# Reshaping a minibinder for a GNAT family acetyltransferase

The target is a GNAT family acetyltransferase from Eubacteriales.

Target sequence: MIIEIAQSKDEPKIAKLDYHIPPSRLGECIRSGQVYVLKDDPTKNGGQDHRLKAPVVGVLRYSLFWRTIPFLDLLYIDDAYRRQGFGTQMMHDWETEMKKRGYKYVMTSTQADESAWQFYEKLGYHKVGGFLPPEQEAEELIYLKQLKLTEEG

Starting minibinder: MSLTVPEQLVQKAREAGRPEVEAPITLDELEELKDSGDSEYDEDHPYGMLEVDTEKDGRDFSIIAYFEGDNIYARIVDLDAD

A model of the two together, with the target as the first chain:
Amino acid sequence: MIIEIAQSKDEPKIAKLDYHIPPSRLGECIRSGQVYVLKDDPTKNGGQDHRLKAPVVGVLRYSLFWRTIPFLDLLYIDDAYRRQGFGTQMMHDWETEMKKRGYKYVMTSTQADESAWQFYEKLGYHKVGGFLPPEQEAEELIYLKQLKLTEEG
Amino acid sequence: MSLTVPEQLVQKAREAGRPEVEAPITLDELEELKDSGDSEYDEDHPYGMLEVDTEKDGRDFSIIAYFEGDNIYARIVDLDAD
């Protein structure tokens, strides 16, 4: 399993997993380095036709809230790959890169009637607010994590 | 000797020289893409996404057609680009 920054050639496979934005917007996010992919092992079969085109089985996409705070928009792991620590690893890789770029905080959100808030709290995020978006019955809960305390070298 | 819609779209991407290119298409062009032999349509996708895999001169391309409002677009992605 490989976690890496998506390239434009990954767009068709990502678009099949990420239903939240149109393909043109996804293409922009990929070009801006705002998408990570989880790829399955390409050595499953020695086939010749599409060598080196590993399946995409997970997606992490983020944007910049207020243009200055990294905000996780999507973390999706295909059902067959869940509960194996890949979501945690993708989050850690992303947070590590955001810290290297000098960001002090990262954020995300989830619906109050979903259990994803437990995952974020386990990763050190805490609730900082919520709102009721248009056309959504459940409240959207906003989560925040400070990145500063892990390195002193 | 005219080019099919997939061939016209791949030609646009080759001429632009970018790993992905977007162009507007007509409903007739979309219908021709749906009839392409290597197409997959996901009508449940919120943007009505159609994917057509094709090849030119040994390079693989994916064409993604989708709706946004009343408009139809095709994105042409070079699967062998760096």

All structures here, and all verdicts on whether a change affects binding, are computed rather than measured.

## The binder's loop and polar edges

The first variant makes the binder change Y47F, and predicted binding is stronger. Both rings rest against target I21, P22 and P23, so the contacts do not explain the gain, though this nonpolar patch may prefer a ring without a hydroxyl. The variant becomes the current lead.

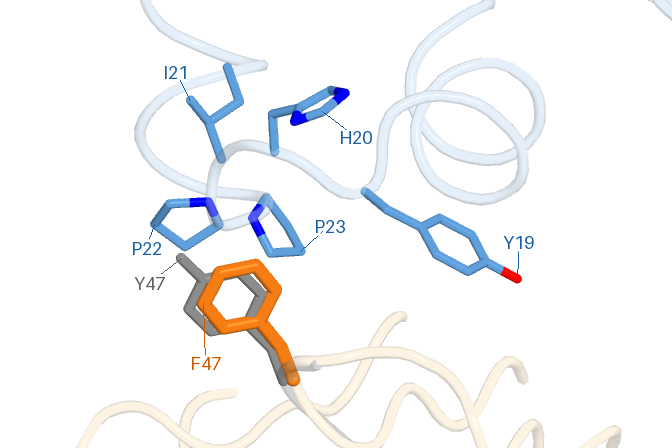
Y47F beside target residues Y19 to P23, with the old side chain gray, the new one orange and the target's residues blue. Each close-up shows one of several predicted models, with close polar atoms joined by dashes; the description keeps to bonds found in a majority of the models.

E20N, on the first strand, is expected to hurt. The glutamate forms a salt bridge with target R31, despite lying near the like charge of target E11. Asparagine instead hydrogen bonds to target S8 and E11, which apparently does not repay the lost charge pair. The binder keeps E20.

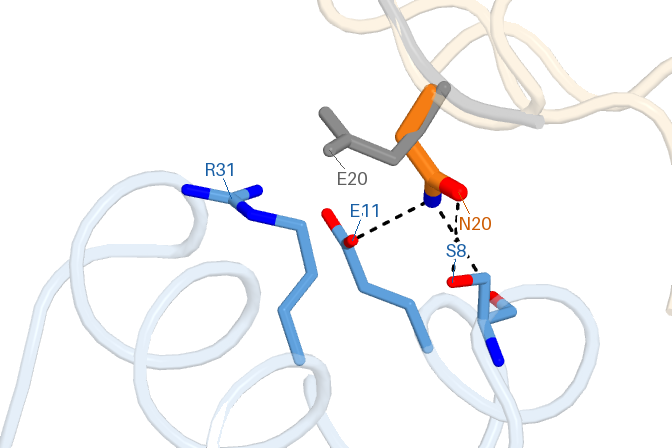
E20N with target S8, E11 and R31.

With E40Q, on the second strand, predicted binding is about the same. A salt bridge to target K16 fades to a glancing contact, suggesting that this pair contributes little. The change is not kept.

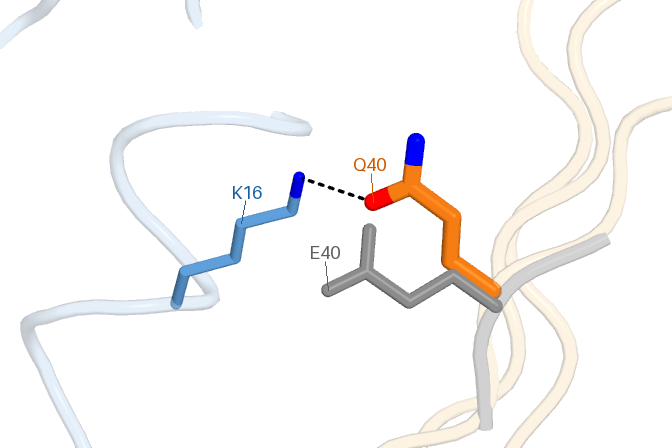
E40Q beside target K16.

D78E is inferior by the score and is dropped. Either acid at this fifth-strand position only grazes target K9, so the contacts offer no explanation.

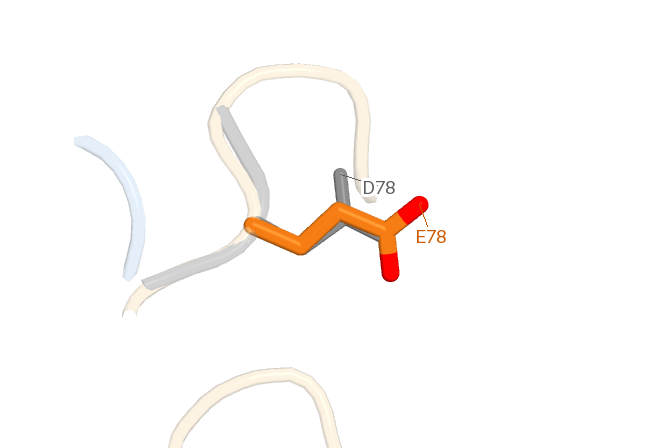
D78E, with no target residue near enough to show.

H45Y is predicted to destabilize the complex. The loop histidine leans on target Y19 and hydrogen bonds to the backbone of target A15. Tyrosine still meets target Y19 and reaches P23, but gives up that bond. Elsewhere, binder I64 and L79 gain contacts while binder M49 and E68 lose some. The missing bond or this reshuffling could be responsible, and H45 stays.

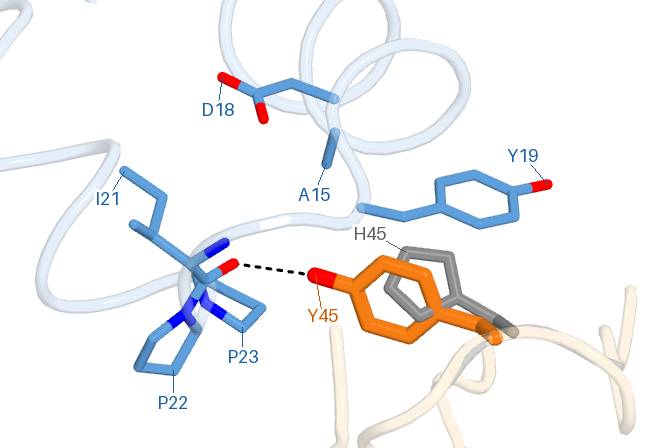
H45Y among target residues including A15, Y19 and P23.

Next door, D44Y makes no real difference to predicted binding. Neither side chain engages the target consistently, and the current lead stands.

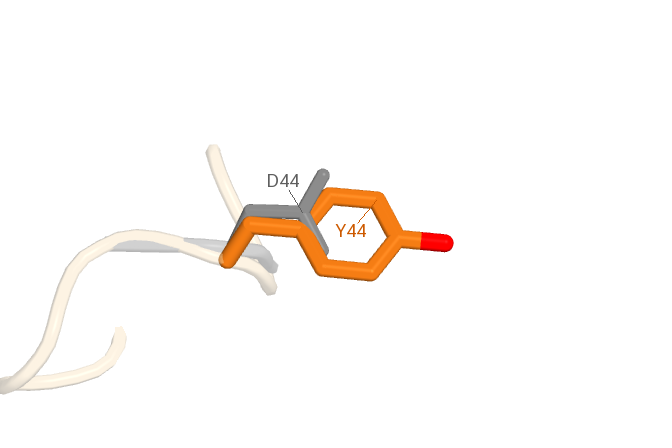
D44Y, with no target residue within drawing range.

## The sheet facing target P12 and K16

The I64E variant is expected to be a far weaker binder. Isoleucine on the fourth strand sits against target E11 and P12, whereas the glutamate version cannot be placed reliably on the target. A likely cause is the cost of burying a charge beside a proline ring and another acid.

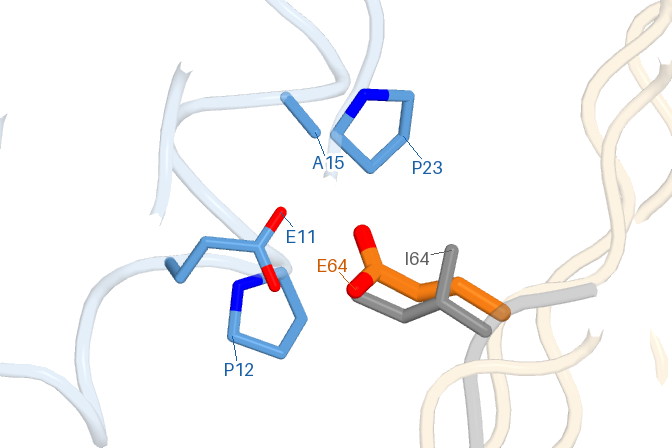
I64E with target E11, P12, A15 and P23.

M49L, on the third strand, is expected to help. Leucine touches target A15 and K16 just as methionine does, so the reason is uncertain, but a shorter, less flexible side chain may settle there more easily. L49 joins F47 in the current lead.

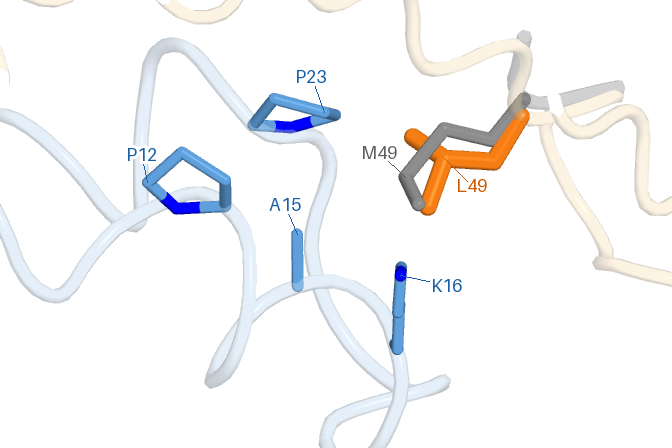
M49L with target P12, A15, K16 and P23.

For P19Y/S62E/V77S/D78A, predicted binding is far weaker. In the current lead, S62 and V77 both meet target P12, and V77 also meets target K9, while P19 and D78 only brush the target. The variant has no dependable docked arrangement. Added charge and lost nonpolar surface around target P12 are plausible causes, but the four changes cannot be separated.

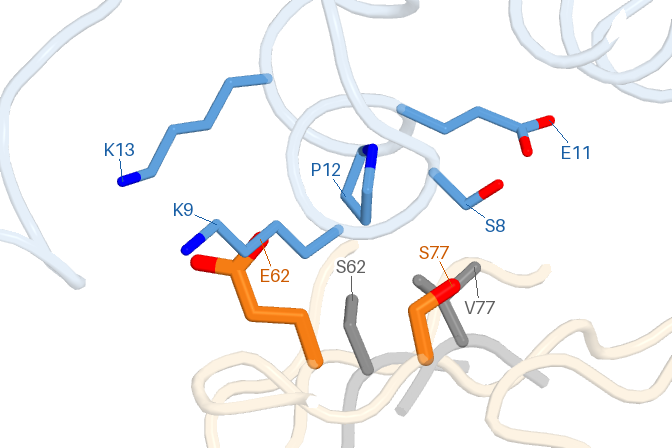
V77S and S62E near target S8, K9, E11, P12 and K13.

E51I leaves predicted binding roughly level. This third-strand position gives up a salt bridge with target K16, but isoleucine still lies along that lysine and also reaches target P12. The new packing may offset the lost attraction. The current lead is unchanged.

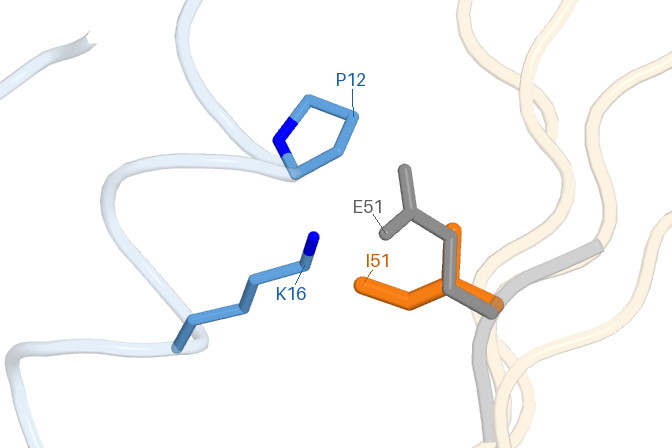
E51I beside target P12 and K16.

P19T/E40Q/F47K/R75F is predicted to destabilize the complex severely, and its placement on the target becomes uncertain. It removes the binder's F47 ring from target I21 and P22. It also removes R75, which forms a salt bridge with target E11 and lies against target P23 and S24. Since E40Q alone is about neutral and binder P19 is peripheral, F47K and R75F are the likelier causes, though neither is isolated.

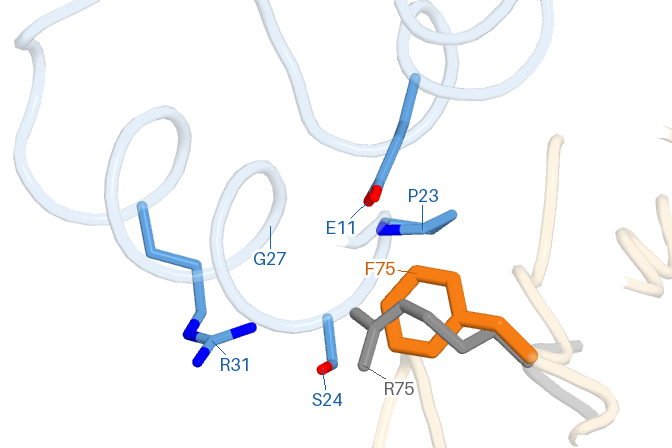
R75F with target E11, P23, S24, G27 and R31.

## Around the sheet and toward target P23

E22N is neither superior nor inferior by the score, and is left out. Both side chains merely skim target S24 from the first strand. Binder R75 loses its packing against target E11, and binder V77 against target K9, without evident cost.

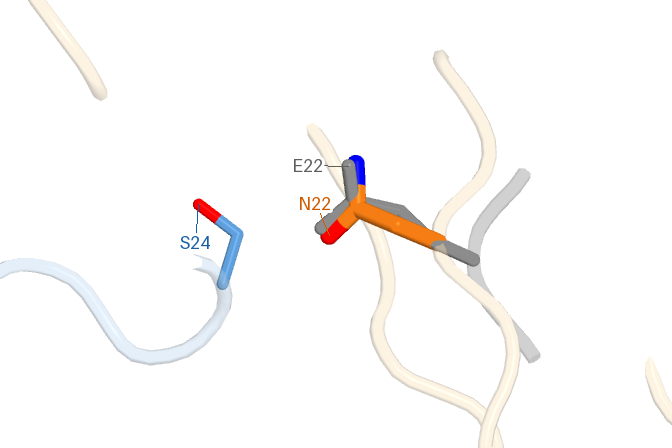
E22N beside target S24.

M1G/P6A/D35N/E51I is expected to be a stronger binder, and all four changes enter the current lead. Only position 51 has lasting target contacts, again trading its salt bridge for packing against target P12 and K16. Yet E51I alone is about neutral. The other changes, at the binder's N-terminus and in its two helices, may act through the fold or together with I51, but the contacts cannot assign the credit.

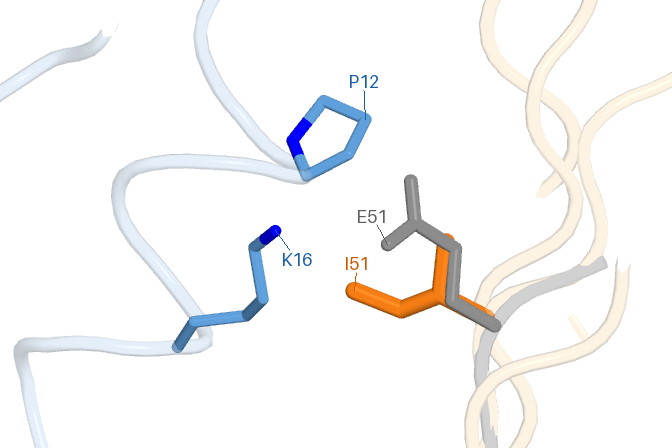
E51I, from the combined variant, with target P12 and K16.

E22D/F47Y/L49Y/I51V is far inferior by the score. Valine no longer holds target P12 or K16, tyrosine 49 exchanges target K16 for P23, and tyrosine 47 exchanges target I21 for P23. Binder position 22 remains marginal. Among other losses, binder Y66 gives up its hydrogen bond to target S24, suggesting a disturbance that spreads across the interface.

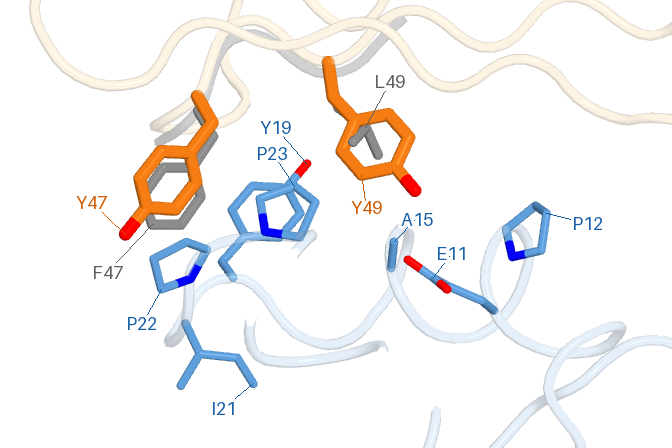
F47Y and L49Y among target residues including A15, I21, P22 and P23.

Predicted binding is also much weaker with E40Y/S62L/I64R/L79Y, which yields no trustworthy complex. In the current lead, I64 nestles among target E11, P12 and P23, with S62 against target P12, L79 against target K9 and E40 paired with target K16. Every replacement is larger, so crowding is plausible. As with I64E, a charge at position 64 may also be unwelcome, although this variant cannot single it out.

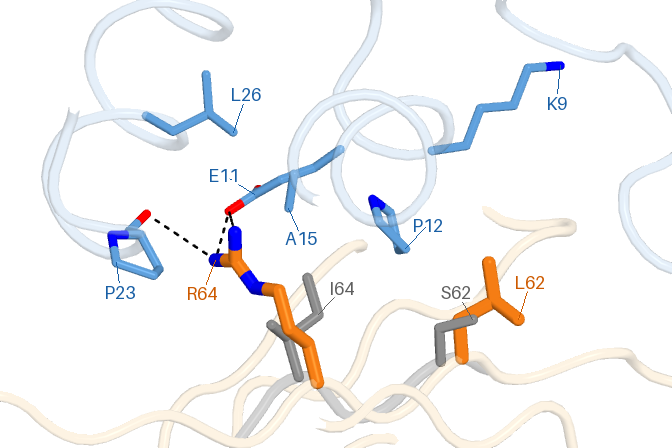
I64R and S62L with target K9, E11, P12, A15, P23 and L26.

Y66V is expected to hurt greatly. The fourth-strand tyrosine covers target P22 and P23 and hydrogen bonds to target S24. With valine, the binder has no clearly defined position on the target. Aromatic rings pair well with prolines, and valine has neither the ring nor the hydroxyl, so either loss could matter.

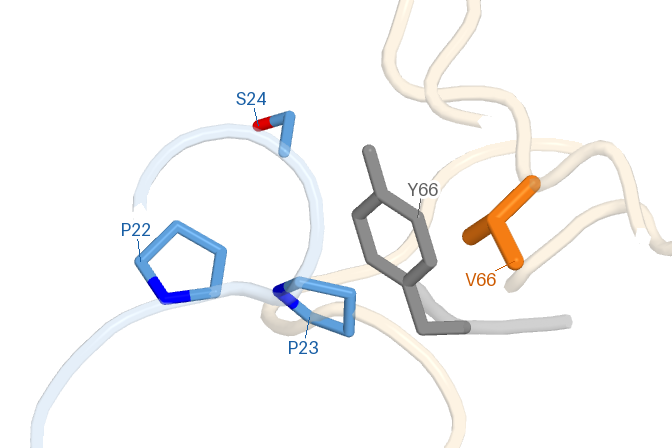
Y66V, overlaid on the earlier design's pose, with target P22, P23 and S24.

L49Y alone makes predicted binding far weaker. Tyrosine keeps target A15 but moves from target K16 to P23, while binder I51 loses target P12 and binder L79 loses target K9. With leucine preferred to both methionine and tyrosine, this site seems to suit a compact aliphatic group. The change could account for much of the decline in the earlier combination containing it.

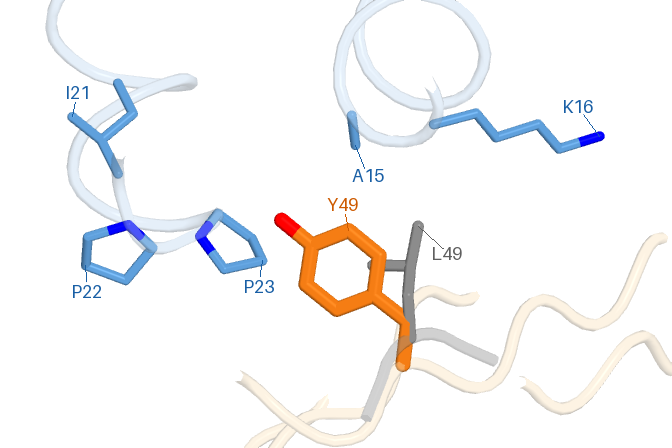
L49Y with target A15, K16, I21, P22 and P23.

A81W has little effect on predicted binding and is not adopted. Alanine, near the binder's C-terminus, makes faint contact with target K9, and tryptophan finds no lasting partner. Binder P19 gains contact with target S8, to no apparent benefit.

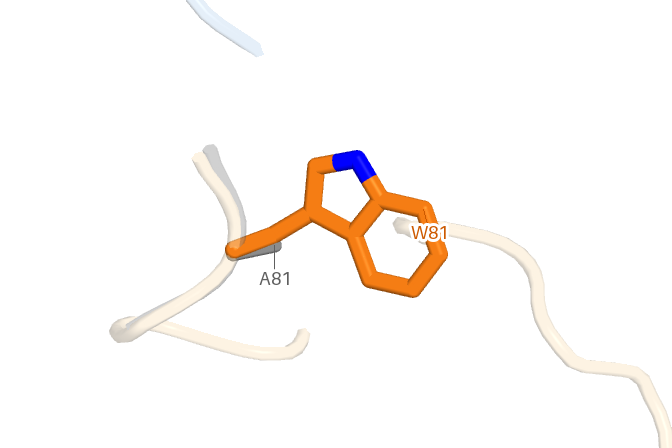
A81W, with no target residue close enough to appear.

K56L is essentially tied with the current lead by the score, so the lysine stays. Although it shares a strand with binder L49 and I51, this position makes no persistent target contact with either side chain.

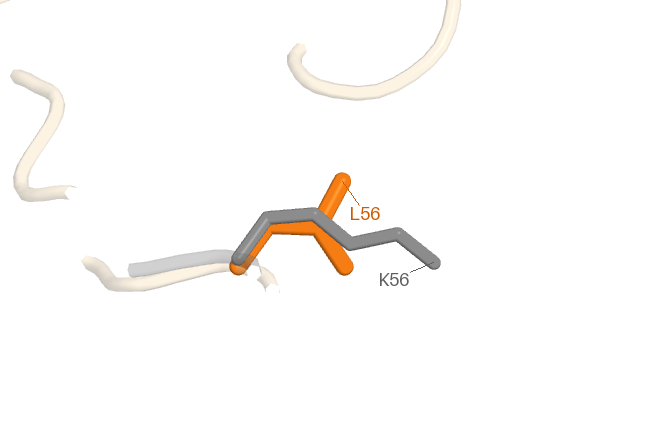
K56L, with no target residue near enough to draw.

## The whole interface

The best design carries M1G/P6A/D35N/Y47F/M49L/E51I. Its interface is confidently modelled, and its predicted binding is far stronger than that of the starting design.

Final sequence: GSLTVAEQLVQKAREAGRPEVEAPITLDELEELKNSGDSEYDEDHPFGLLIVDTEKDGRDFSIIAYFEGDNIYARIVDLDAD

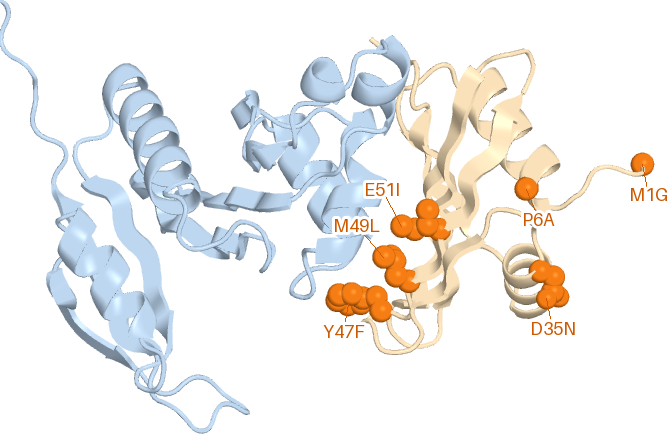
The final complex, with the target pale blue, the binder pale orange and side chains that differ from the start as orange spheres.

The predictions favor a largely nonpolar surface over target P12, A15 and I21 to P23. On the binder, that means isoleucine at 64, a compact leucine at 49, phenylalanine at 47, and tyrosine at 66 to cover the proline pair and bond to target S24. Binder S62 and V77 complete the cover over target P12, though they are changed only in combinations. Position 51 accepts either glutamate or isoleucine.

Around that surface, the predictions favor keeping binder E20 paired with target R31, H45 bonded to the backbone of target A15 and, less certainly, R75 paired with target E11. Either salt bridge to target K16 can be given up individually at little predicted cost.

The predictions argue against a charge at binder position 64, a bulky ring at 49 or a small side chain at 66. They show no gain from adding hydrophobic groups at 44, 56 or 81, where the target offers them no steady partner.